# Fitting a minibinder to the COMMD7 COMM domain

How do you cover a surface where oily side chains, charged groups and exposed backbone lie side by side? Each calls for a different kind of partner. That is the problem posed by the COMM domain of human COMM domain-containing protein 7 (COMMD7). All structures and binding effects here are computed, so treat them as plausible estimates rather than measurements.

Target sequence: QLIDMEWKFGVTSGSSELEKVGSIFLQLKLVVKKGNQTENVYIELTLPQFYSFLHEMERVRTSMECFC

Starting minibinder: SAAERLRELDRWADQMERFARIVDQYLAEAAEIAKGGDSPEAIRQYRELVKRLLSQGGRGEPPEDAPAASDESMQRLFELVRDFAANQ

A model of the two together, with the target as the first chain:
Amino acid sequence: QLIDMEWKFGVTSGSSELEKVGSIFLQLKLVVKKGNQTENVYIELTLPQFYSFLHEMERVRTSMECFC
Amino acid sequence: SAAERLRELDRWADQMERFARIVDQYLAEAAEIAKGGDSPEAIRQYRELVKRLLSQGGRGEPPEDAPAASDESMQRLFELVRDFAANQ
């Protein structure tokens, strides 16, 4: 079961890296409880993946408002 | 309880929406800087913008050497969020 999330934005190096859009990424840490154990899951998301994750969270939030 | 989980999910979603707005502002400012091309001034402005983003963007400790997301890890991430909402 997910019990916490932590995140931080990162930026790839490159002073003259071309177009800035692809240079931001999200560093994500998930704290997941399985029975009596807690596990940390680490993932880096690209910016498009971050927006996809945000959209999914919004969908879930809306769904919970309907079932409360 | 379900009300507590909804409140936690709302808090996480609000924080991420705030960070999405920070990213949008960063992209807009970076686009303005890019109009100056690769001049030394543009490079300095870009680096200062990045420092500002990194100082403002985040919650908690960053992971070291985290693996890049795959389709499978994105699917697992979505399943964890759905399970948080639906089952607990």

The 88-residue binder meets the target with three helices and a long loop. Each step makes replacements in the running best, and they carry forward only if the design improves.

## Helices 1 and 3 and the long loop

Step 1. Up, down or flat: how does W12L/P62L/F78Y affect predicted binding?

Result: Up, and all three carry forward. In the loop, binder L62 extends beyond target K8 to Q27, K29 and Y42. On helix 3, Y78 gives up contact with target F53 but hydrogen-bonds to S52, which phenylalanine's ring cannot do. On helix 1, the smaller L12 keeps target L2, D4 and M5 while losing M57. No single replacement can claim the gain.

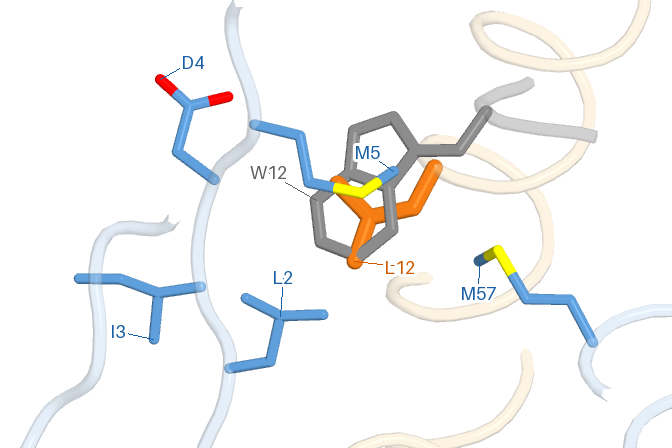
W12L near target L2, D4, M5 and M57, with the old side chain gray, the new one orange and target residues blue. The close-ups each come from a single predicted structure, whose polar contacts are dashed; only those that persist from model to model count as bonds in the text.

Step 2. Is E17R/F84E expected to make the binder stick better?

Result: No, predicted binding worsens. Reversing the charge at binder position 17 moves its salt bridge from target R61 to E58, leaving a like charge nearby either way. On helix 3, E84 hydrogen-bonds to the backbone of target L2 but loses the ring's nonpolar contacts with L2 and M64, possibly a poor exchange.

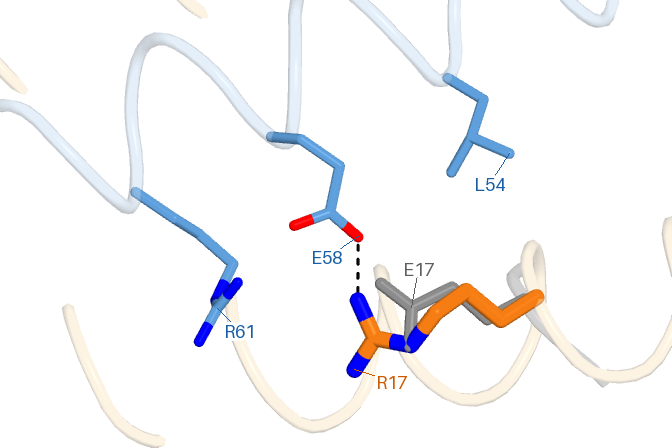
E17R beside target L54, E58 and R61.

Step 3. Does A20Y/G58V/F84V improve modelled binding?

Result: No, it makes it worse. Binder A20 rests against target F50, whereas Y20 lies by M57, E58 and R61, suggesting that the bulky ring displaces helix 1. In the loop, V58 touches target K8 but loses glycine's backbone hydrogen bond with W7. Binder V84 keeps phenylalanine's partners.

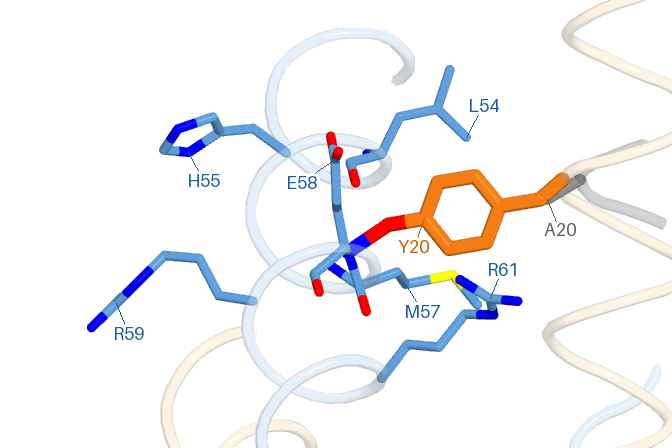
A20Y near target L54, M57, E58 and R61, with the old binder laid onto the new pose.

## Around the target's aromatic residues

Step 4. True or false: L62P/V81L weakens predicted binding?

Result: True, it becomes far weaker. Binder P62 lets go of target K29 and Y42. On helix 3, L81 keeps valine's contacts with target F53, M57 and V60 and adds E56. The longer side chain may crowd this site, though the loop replacement could also contribute.

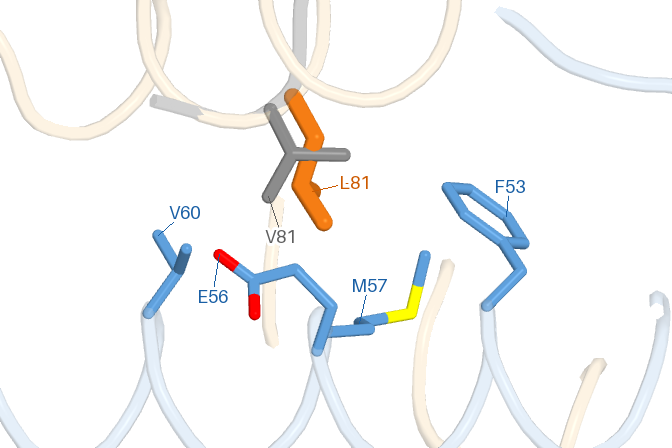
V81L among target F53, E56, M57 and V60.

Step 5. Is F19L/P63I/P67L a weaker or stronger partner for the target?

Result: Weaker, the prediction suggests. On helix 1, L19 reaches beyond target W7 to F9, L26 and F50. Binder I63 and L67 add backbone hydrogen bonds to target Q27 and Y42, respectively. These gains do not explain the decline; removing two prolines may leave the loop too flexible.

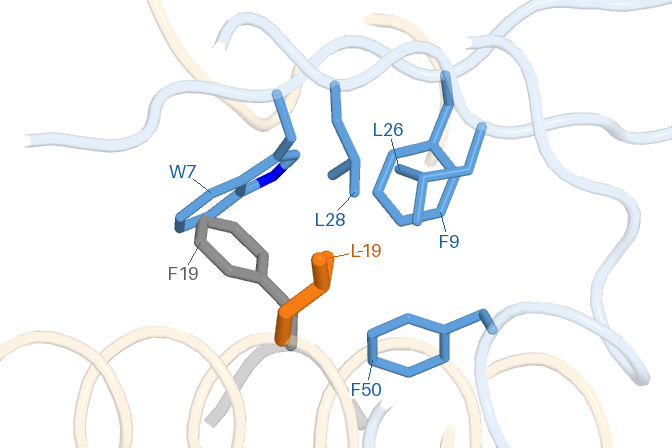
F19L near target W7, F9, L26 and F50.

Step 6. Does A13Y/L77N gain or lose affinity compared with the running best?

Result: It loses a great deal of predicted affinity. Binder Y13 keeps alanine's neighbours, target M57 and R61, and adds L54 and a hydrogen bond to E58. On helix 3, N77 leaves target L30 and F53 for I43 and the backbone of E44. Either added bulk on helix 1 or a polar amide replacing an oily anchor could be responsible.

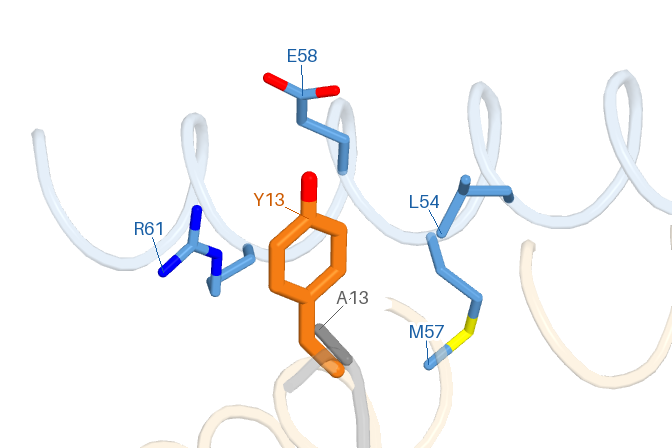
A13Y beside target L54, M57, E58 and R61.

## The nonpolar core and the strand edge

Step 7. Does predicted binding go up, go down or stay flat with R11L/M16I?

Result: Sharply down, and no reliable bound arrangement emerges. In the running best, binder R11 forms a salt bridge with target D4 and a hydrogen bond to the I3 backbone, while binder M16 nestles among target M5, W7, F50, F53, L54 and M57. Leucine cannot supply those polar links, and branched isoleucine may fit less well than flexible methionine.

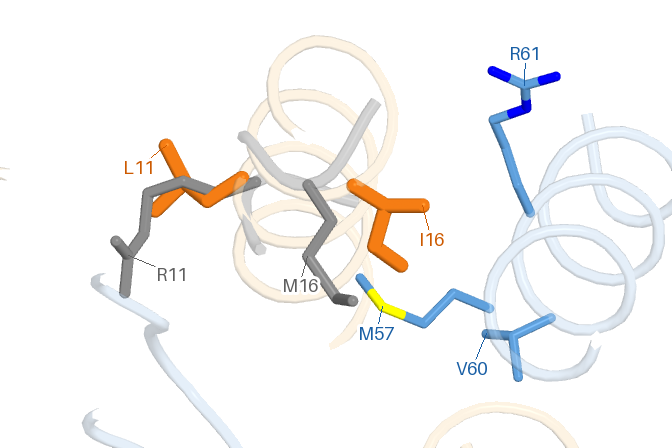
M16I and R11L with target M57, V60 and R61, the old binder laid onto the new pose.

Step 8. Would you expect M16W/D24W/A66N to make the binder stick better?

Result: No, predicted binding is far worse, and again the binder cannot be placed with confidence. Tryptophan may overfill the space around binder position 16. The replacements also remove the aspartate that hydrogen-bonds to target Y51 and the small loop alanine lying against target Y42 and I43, so the cause remains open.

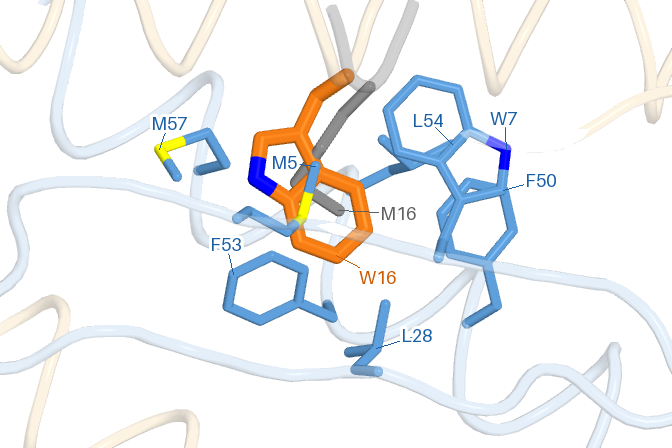
M16W among target M5, W7, F50, F53, L54 and M57.

Step 9. Does G58E/V81M improve computed binding?

Result: No, it makes it much worse. Binder E58, like valine earlier, touches target K8 and loses the backbone bond to W7. The loop may need a shape that glycine adopts more easily. Binder M81 brings extra bulk without finding new partners beyond target F53, M57 and V60.

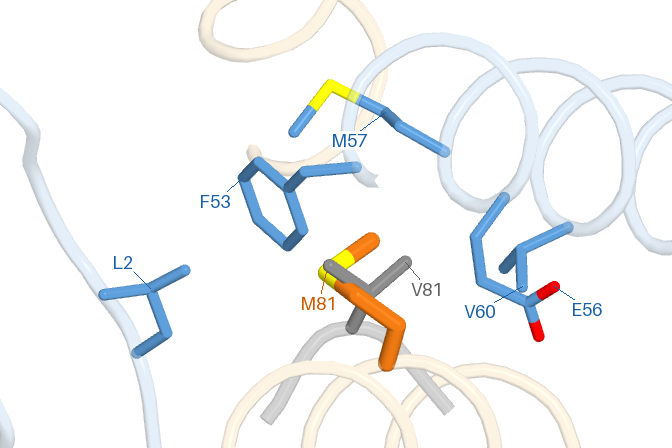
V81M near target F53, E56, M57 and V60.

Step 10. True or false: Q15R/L62P/D83E makes a weaker binder?

Result: False; predicted binding barely shifts, and the running best stays. Binder R15 keeps its hydrogen bond to target M5's backbone and adds a salt bridge with D4, which binder R11 loses. Binder P62 gives up target K8 and K29, while binder E83 only grazes target Q1. Proline's return being tolerated here casts suspicion on V81L in step 4, although Q15R could be compensating.

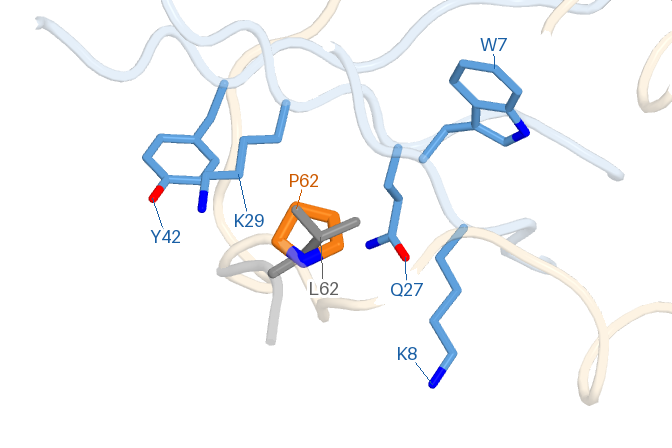
L62P near target K8, Q27, K29 and Y42.

## Along helix 1

Step 11. Is D14N/E17R a weaker or stronger partner?

Result: Slightly stronger in the prediction, and both carry forward. Both binder positions lose salt bridges to target R61. Binder N14 has no lasting contact, while R17 pairs with target E58 despite the nearby positive R61. Relieving repulsion with E58 may help, but the contacts do not clearly explain the gain. E17R also appears in step 2, so F84E looks the likelier culprit there.

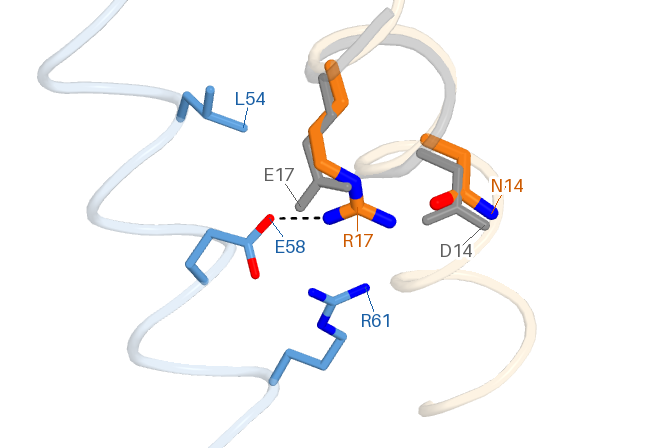
E17R and D14N beside target L54, E58 and R61.

Step 12. Compared with the running best, does R17H/Y26R gain or lose affinity?

Result: It loses predicted affinity. Binder H17 touches target L54 and exchanges the E58 salt bridge for a hydrogen bond. Binder Y26 lies against target V21 and I24, whereas R26 finds no stable partner, perhaps because a charged group suits that nonpolar patch poorly.

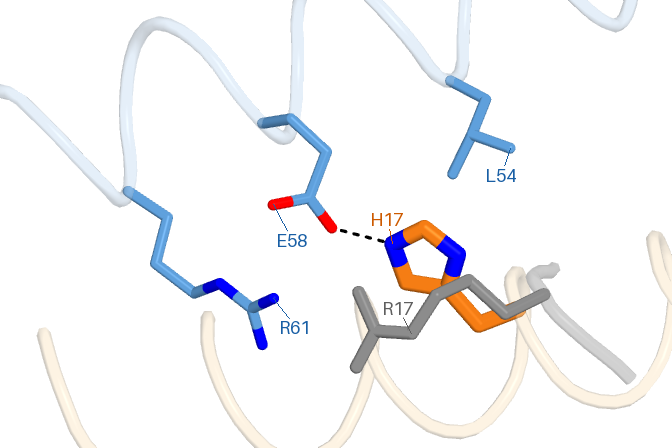
R17H beside target L54, E58 and R61.

Step 13. Does L12I/F19M improve predicted binding?

Result: Yes, and both carry forward. Binder I12 keeps target D4, M5 and M57 but releases L2. Binder M19 trades target F9 for M5 while retaining W7, L26 and F50; its flexible chain may settle more easily among these residues. On helix 2, R47 also gains a salt bridge with target E17. The two replacements' contributions cannot be separated.

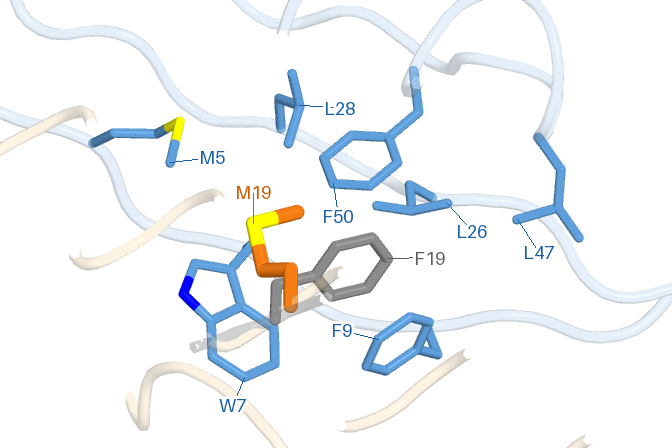
F19M among target M5, W7, F9, L26 and F50.

Step 14. Up, down or flat: where does L9F/Y26F take modelled binding?

Result: Slightly down. Binder F9 adds target M64 to leucine's contacts with M57, V60 and R61. Binder F26, lacking tyrosine's hydroxyl, keeps target I24 but loses V21, including the hydrogen bond to its backbone. That loss may outweigh the added contact.

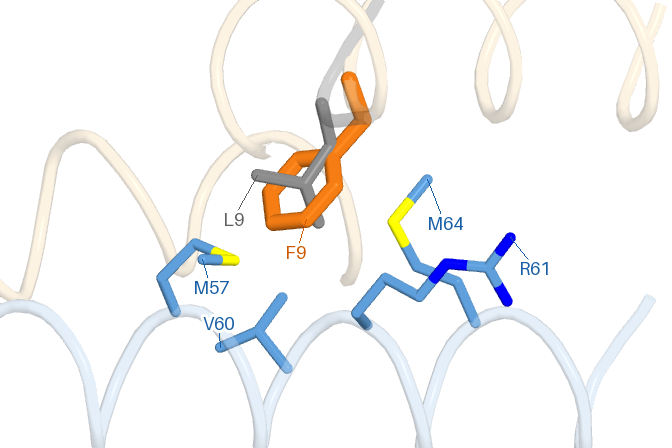
L9F beside target M57, V60, R61 and M64.

## What this target wants

The best design comes from step 13 and carries W12I/D14N/E17R/F19M/P62L/F78Y. Its predicted binding is far better than the starting design's, with moderate confidence in the modelled interface.

Final sequence: SAAERLRELDRIANQMRRMARIVDQYLAEAAEIAKGGDSPEAIRQYRELVKRLLSQGGRGELPEDAPAASDESMQRLYELVRDFAANQ

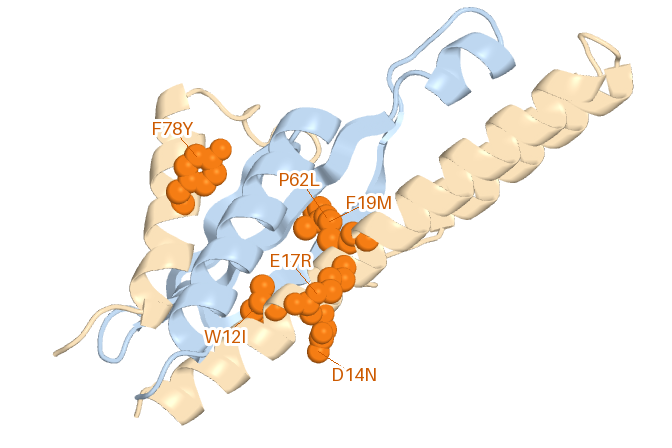
The final complex, with the target pale blue, the binder pale orange and side chains that differ from the start as orange spheres.

The predictions favor a fitted nonpolar core, though every lesson is inferred from grouped replacements. On helix 1, they favor flexible methionines at 16 and 19 against target M5 and F50, aliphatic residues at 9 and 12, and small alanines at 13 and 20. On helix 3, they favor nonpolar L77 and compact V81 against target F53, with binder F84 covering target L2 and M64.

In the loop, they favor G58 pairing with target W7's backbone and retaining the binder prolines at 63 and 67. Binder L62 makes broad contact but appears dispensable. Around the rim, they favor matched polar partners: binder R17 with target E58, and binder Y26 and Y78 with target V21's backbone and S52.

They argue against large rings at binder positions 13, 16 and 20, branching at 16, longer side chains at 81, losing glycine at 58, and strongly polar or charged replacements at 26, 77 and 84.